A phenylalanine, the only one in its chain, sits among the leucines and valines of a helical binding site on the small subunit of exodeoxyribonuclease 7 from Cyanobacteriota. Glutamates and glutamines are interspersed with these nonpolar residues, and a 93-residue minibinder lays two helices against them. All structures and binding effects described here are computed predictions rather than measurements.

Target sequence: MPKKAADPWNYETTVATVEAIIADLESGSLPLAAVLSQFEQAVQALQQCEAYLQEKQQQVDLLIETLAD

Starting binder sequence: LLKQAKKLRKTAKKLTKKAKKLRKKTIRKFGKHAAKTKKNPSPGNIAALAKLIARLARSTEKILKKITRIDEKIFEILKIALKMKRAMQALNN

Here is the predicted structure of the unmutated complex.
């Protein structure tokens, strides 16, 4: 339940963004400046996905601890 | 149930470390190859840099998708185990 004014971050949309960036990079038509910019965007998107999955793993950790008690 | 969830959790943690290592490797390789490409920005060198990034990003994406599938399975197992534990506790109270 989002309570923030900004659009909520979405994992599936971010993965789709990475796939689009990969396709553009594979086209072989980008100038150097675009390649550099696309790299920065891809790394940022992948970092966000990693953080999301790590947060989910922390929720799993808490559930496992609760069940072990 | 809990034993299976713990095994899957270990696998997911290993994959998460692998993805992070691959991302750090990708950043390092990009910096090295981007510097070389900036010195000689031929179309061939630019294309090679782009293909390197695409390959590494695709490899990282594959790992993340595998983690997602494992986490979904773990979550379903733990939901069931939690419901069973809460039901047992309610009967004991």
């Amino acid at each position: 339940m989002p309570k923030k004014a900004a659009d909520p971050w979405n994992y599936e949309t971010t993965v789709a963004t990475v796939e689009a960036i990969i396709a553009d990079l594979e086209s072989g038509s980008l100038p150097l400046a675009a390649v550099l910019s696309q790299f920065e965007q891809a790394v940022q998107a992948l970092q966000q996905c990693e953080a999301y999955l790590q947060e989910k793993q922390q929720q799993v950790d808490l559930l496992i601890e609760t069940l072990a008690d | 149930l809990l034993k299976q969830a713990k095994k899957l959790r270990k696998t997911a943690k290993k994959l998460t470390k692998k993805a992070k290592k691959l991302r750090k490797k990708t950043i390092r390789k990009f910096g090295k190859h981007a510097a070389k490409t900036k010195k000689n920005p031929s179309p061939g060198n630019i294309a090679a840099l782009a293909k390197l990034i695409a390959r590494l990003a695709r490899s990282t994406e594959k790992i993340l998708k595998k983690i997602t599938r494992i986490d979904e399975k773990i979550f379903e197992i733990l939901k069931i185990a939690l419901k069973m534990k809460r039901a047992m506790q309610a009967l004991n109270n």

That phenylalanine, target F39, meets I27 and F30 from the binder's first helix and I53 from its second. Elsewhere, binder leucines cover target L53, I64 and L67, while binder arginines and lysines form salt bridges with target E19, E26, E50 and D61. Each mutant is made from the baseline, the best design so far, and compared with it.

Swapped into the starting baseline, I27→L leaves predicted binding about the same. Like the isoleucine it replaces, this first-helix leucine rests against target F39 and V43, and neighboring binder T26 now also reaches F39. The two side chains have the same size and differ in branching, a difference this patch appears to tolerate. The baseline keeps I27.

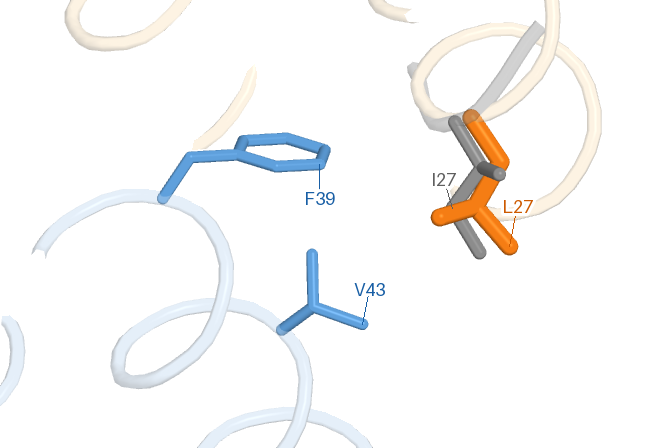
The I27→L edit beside target F39 and V43, with the old side chain in gray, the new one in orange and target residues in blue. Dashes in these pictures mark polar contacts in a single prediction; the text goes by what most predictions agree on, which may be fewer bonds.

The mutant F75→M roughly matches the baseline in modelled binding. On the second helix, the phenylalanine only grazes target L63, and methionine makes similarly faint contact with V60 and L63. Exchanging one loosely engaged nonpolar group for another probably changes little, and the edit is not kept.

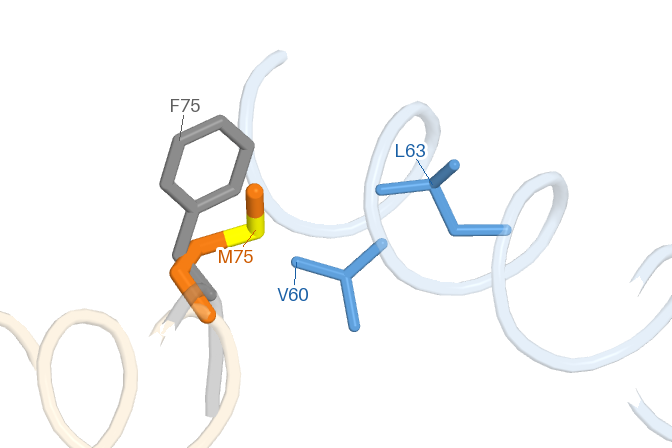
The F75→M edit with target V60 and L63.

With K85→L, the binder is predicted to bind more weakly than the baseline. The lysine, late in the second helix, donates a hydrogen bond to the backbone of target T66. A leucine side chain cannot do this and merely brushes target L67. The likely cost is a polar bond surrendered for almost no packing, so K85 stays.

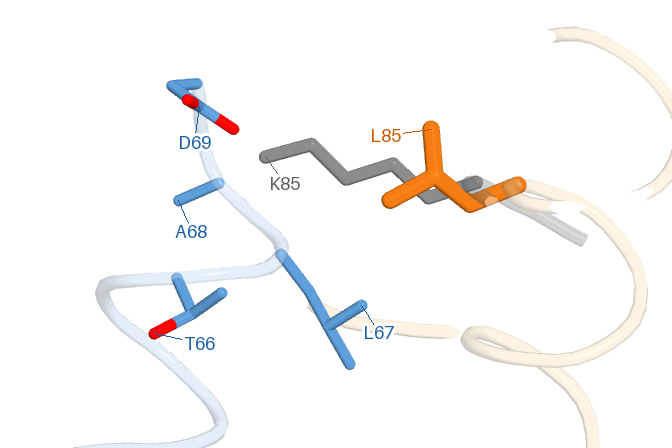
The K85→L edit near target T66, L67, A68 and D69.

The computed affinity conferred by L2→A + E61→D trails that of the baseline. Binder L2, at the start of the first helix, lies against target I64, L67 and A68, whereas alanine only skims A68. On the second helix, aspartate loses the packing that E61 makes with target V15 and E19, yet keeps a negative charge near E19. Either shortening could be responsible, and neither is carried forward.

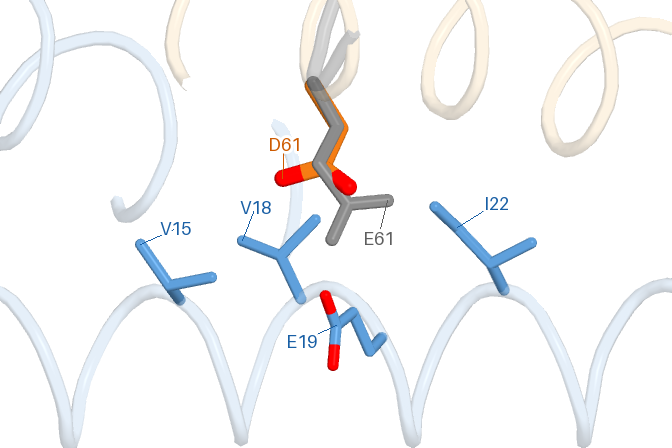
The E61→D edit among target V15, V18, E19 and I22.

For I46→S, the prediction is a setback. Serine still touches target L32 from the second helix, as isoleucine does, and binder T37 gains contact there, but binder I53 loses its contact with target L25. A small hydroxyl-bearing side chain is presumably a poor cover for a leucine: a contact can persist while burying less nonpolar surface. The baseline retains I46.

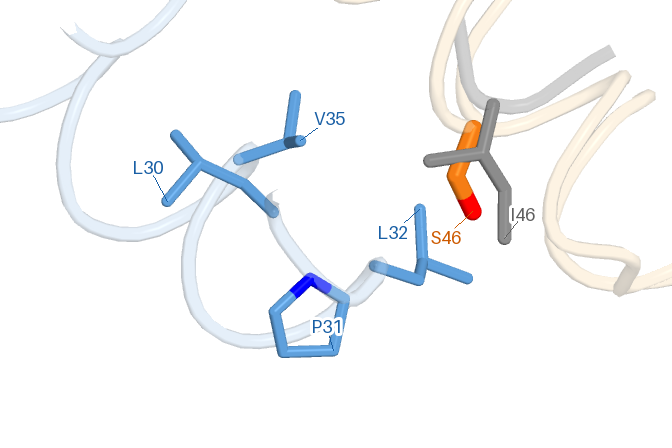
The I46→S edit beside target L30, P31, L32 and V35.

Introduced into the baseline, A54→D + E61→W greatly impairs predicted binding. Both edits lie on the second helix. A54 sits against target E26, while the aspartate meets nonpolar V18 and I22. Tryptophan keeps the contact of E61 with target V15 but trades E19 for Y11. Among wider shifts, the salt bridge from binder K65 to target E19 and the backbone hydrogen bond from binder A12 to target Q57 disappear. A charge against nonpolar surface, a bulky ring, or both may disturb the fit. The pair is dropped.

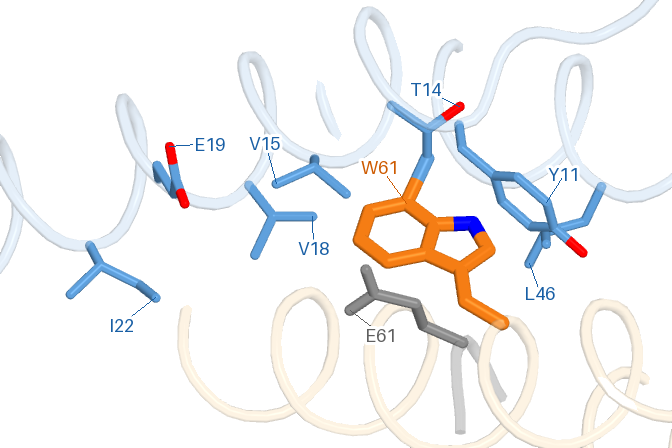
The E61→W edit with target residues including Y11, V15, E19 and I22.

The mutant I46→V stands about level with the baseline in predicted binding. Valine preserves the contact with target L32 and, unlike serine, remains branched and nonpolar. The comparison suggests that this position can spare a carbon as long as it keeps that character. The baseline is unchanged.

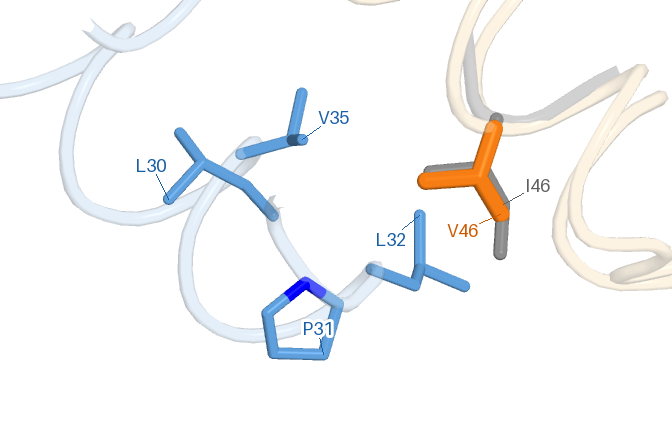
The I46→V edit beside target L30, P31, L32 and V35.

With K6→D + I46→F, the binder is expected to bind far more weakly than the baseline. The first-helix lysine lies along target I64, which the shorter aspartate hardly reaches. Phenylalanine at position 46 still meets target L32, but binder A50 parts from target V35 and binder I53 from target L25. The ring may wedge the helix away, although the loss of K6 could also account for the decline. Neither edit is kept.

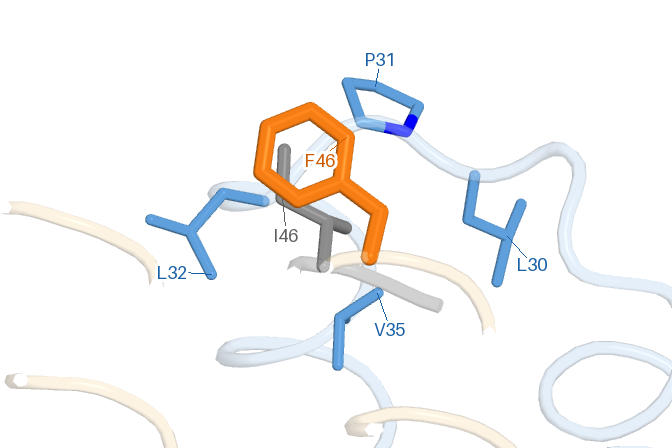
The I46→F edit beside target L30, P31, L32 and V35.

The modelled affinity with R23→V about equals that of the baseline. The first-helix arginine contacts target Q47 and forms a salt bridge with E50, while valine retains only the Q47 contact. Binder K20, however, now leans on target E50 and hydrogen bonds to Q54, which may compensate for the lost bridge. R23 remains in the baseline.

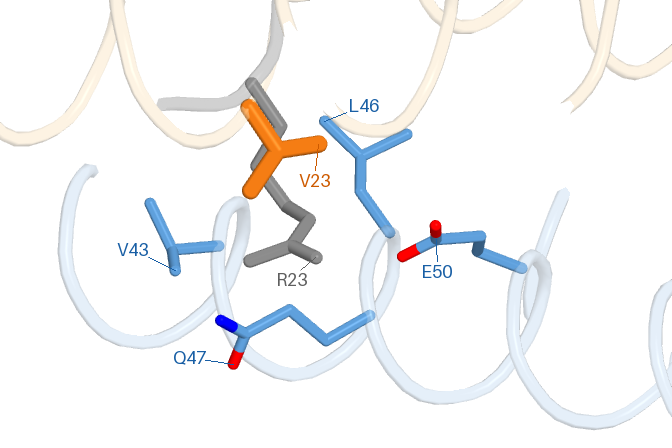
The R23→V edit with target V43, L46, Q47 and E50.

For F30→M, the prediction is a neutral change. The first-helix phenylalanine spans target L36 and F39. Methionine holds only F39, while binder T37 picks up target L32. Target F39 apparently does not require an aromatic partner at this position, though the baseline keeps F30.

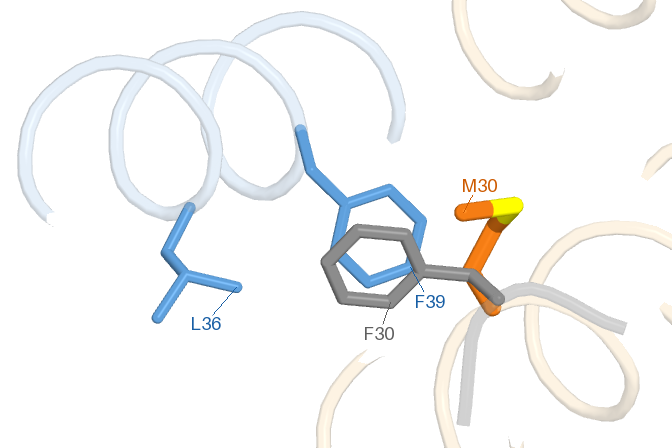
The F30→M edit next to target L36 and F39.

Placed in the baseline, I53→A boosts predicted binding. Despite its smaller size, this second-helix alanine touches target L25 and F39 just as isoleucine does. Binder T26 and L56 now also close on F39, and binder K20 gains a backbone hydrogen bond to target E50, although binder R23 loses its packing there. Isoleucine may act as a spacer, so that trimming it lets its neighbors approach the target. This mutant becomes the baseline.

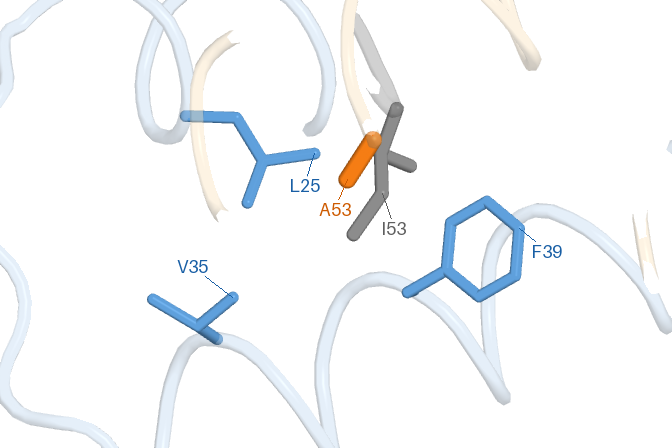
The I53→A edit among target L25, V35 and F39.

The mutant A50→F underperforms the new baseline by a wide margin in computed binding. A50, about a turn from position 53, nestles against target L25 and V35. Phenylalanine keeps V35 but reaches toward G28 and L30 in place of L25. Binder I46 loses target L32, binder L56 loses target F39, and binder L64 loses target C49. Losses so far along the helix suggest that the ring has too little room and displaces it. A50 stays.

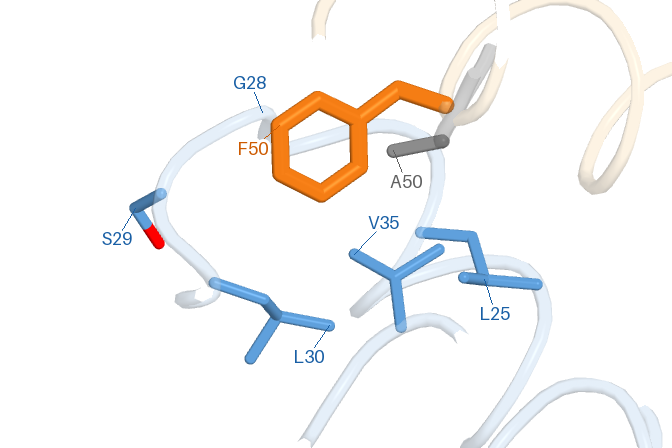
The A50→F edit with target L25, G28, S29, L30 and V35.

With R9→E + L49→F, the binder is predicted to bind less tightly than the baseline. Glutamate keeps the first-helix contact with target I64 but replaces the salt bridge to target D61 with a pairing of like charges, and the bridge from binder K13 to D61 also breaks. On the second helix, phenylalanine extends the contact of L49 with target V35 to L32 and L36. Repulsion plausibly outweighs the added packing, but the ring's own effect is not isolated. Both edits are set aside.

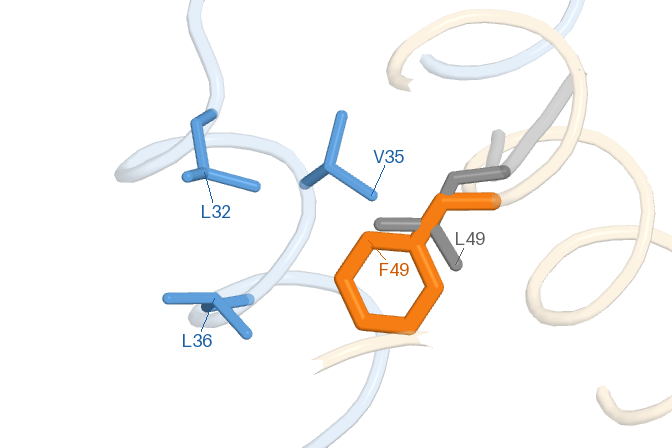
The L49→F edit beside target L32, V35 and L36.

The predicted affinity conferred by D71→I exceeds that of the baseline. The second-helix aspartate scarcely meets target L53, K56 and Q57, whereas isoleucine settles against them. Lysine and glutamine have polar tips but hydrocarbon stems, which together with a leucine can offer a nonpolar surface. Isoleucine probably covers it without the cost of stripping water from a carboxylate. The edit joins I53→A in the baseline.

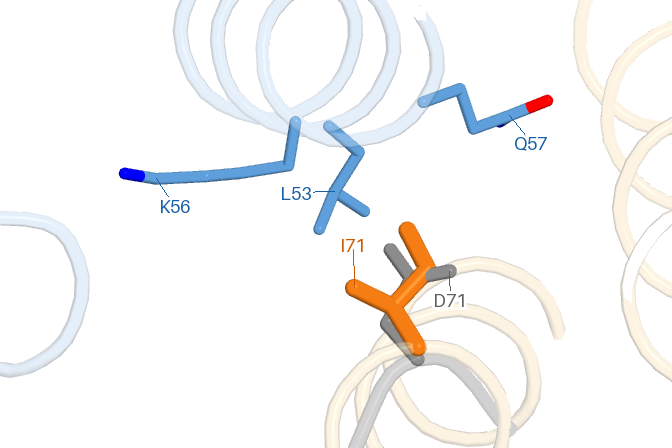
The D71→I edit with target L53, K56 and Q57.

For L2→V, the computed result is little change. Valine retains target L67 but gives up the leucine's contacts with I64 and A68, so the full reach of leucine seems dispensable. This hints that E61→D contributes to the decline of the earlier pair, although alanine is smaller than valine and the baseline has since changed. L2 is retained.

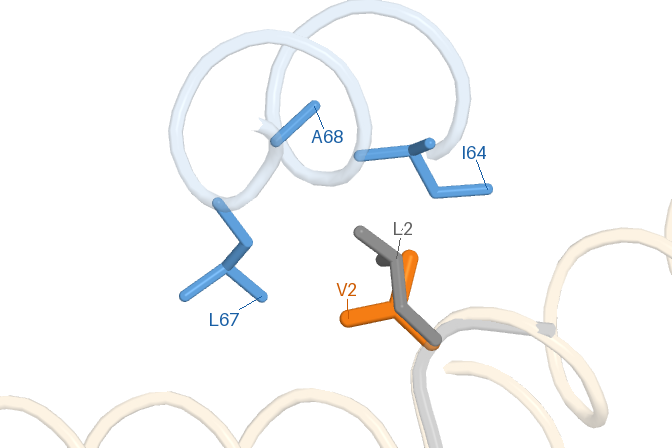
The L2→V edit near target I64, L67 and A68.

Swapped into the baseline, T60→I + E61→L strengthens modelled binding. On the second helix, isoleucine keeps the threonine's contact with target L46 and makes it wholly nonpolar. Leucine still touches target E19, now without a like charge, and also lies against V15 and L46. Binder L56 loses target F39 and binder L64 loses target L46. Relief of repulsion and better nonpolar burial probably outweigh those losses, though neither edit can be credited alone. Both are carried forward.

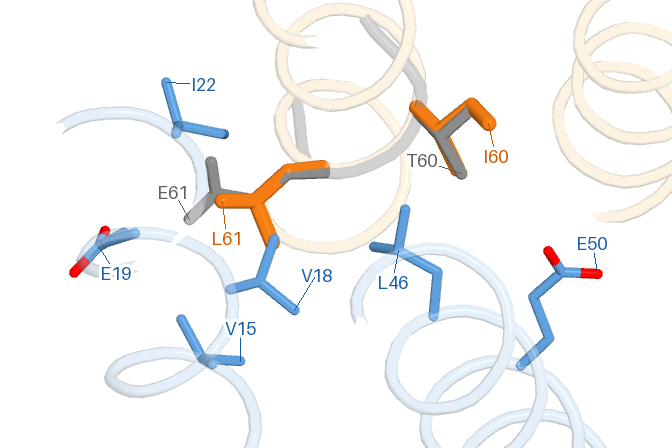
The T60→I + E61→L edits with target residues including V15, E19 and L46.

The mutant K20→Y is on a par with the baseline in predicted binding. In this background the first-helix lysine makes only glancing contact with target E50, and tyrosine does no more. A larger ring seems to offer little where it finds nothing to cover, and the edit is not adopted.

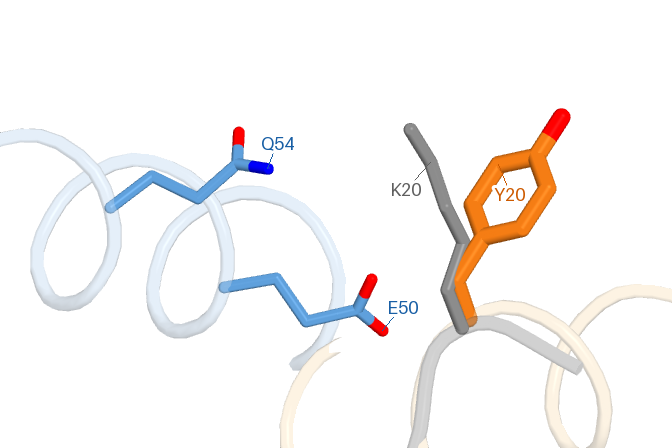
The K20→Y edit near target E50 and Q54.

The best design overall carries I53→A + T60→I + E61→L + D71→I, all on the second helix. It is predicted to bind far better than the start, and its interface is modelled with confidence.

Final binder sequence: LLKQAKKLRKTAKKLTKKAKKLRKKTIRKFGKHAAKTKKNPSPGNIAALAKLAARLARSILKILKKITRIIEKIFEILKIALKMKRAMQALNN

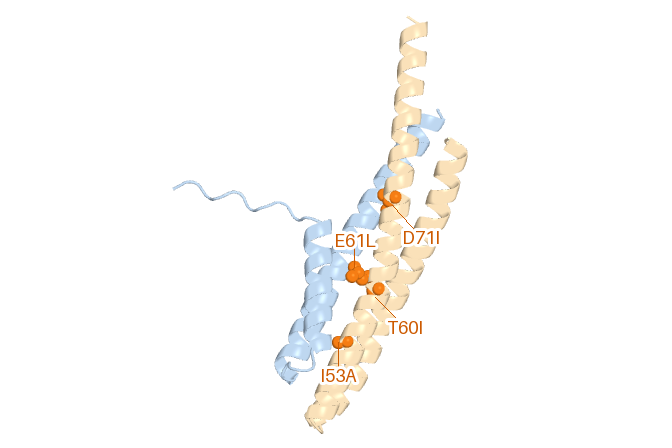
The whole final complex, with the target in pale blue, the binder in pale orange and side chains that differ from the start as orange spheres.

The predictions favor a long nonpolar face on the binder's second helix, with side chains sized to the surface opposite. Alanine suits positions 50 and 53, facing target L25, V35 and F39, and isoleucine or valine suits position 46 against target L32. Farther along, they favor binder I60 and L61 as a pair over target V15 and L46, and I71 against target L53, K56 and Q57. Binder L64, I67, I74, L78 and L82 continue this face, though their roles are inferred from contacts alone. Positions 2, 27, 30 and 75 each accept a nonpolar alternative, and positions 20 and 23 each tolerate loss of their charge.

Around that face, the predictions favor lysine at binder position 85 for the backbone of target T66 and, on the less direct evidence of a paired edit, positive charge at positions 9 and 13 opposite target D61. They argue against bulk at positions 50 and 53 and a small polar residue at 46. More tentatively, they also disfavor large rings at 46 and 61, and acidic side chains facing the target's nonpolar surface or its E19 and D61.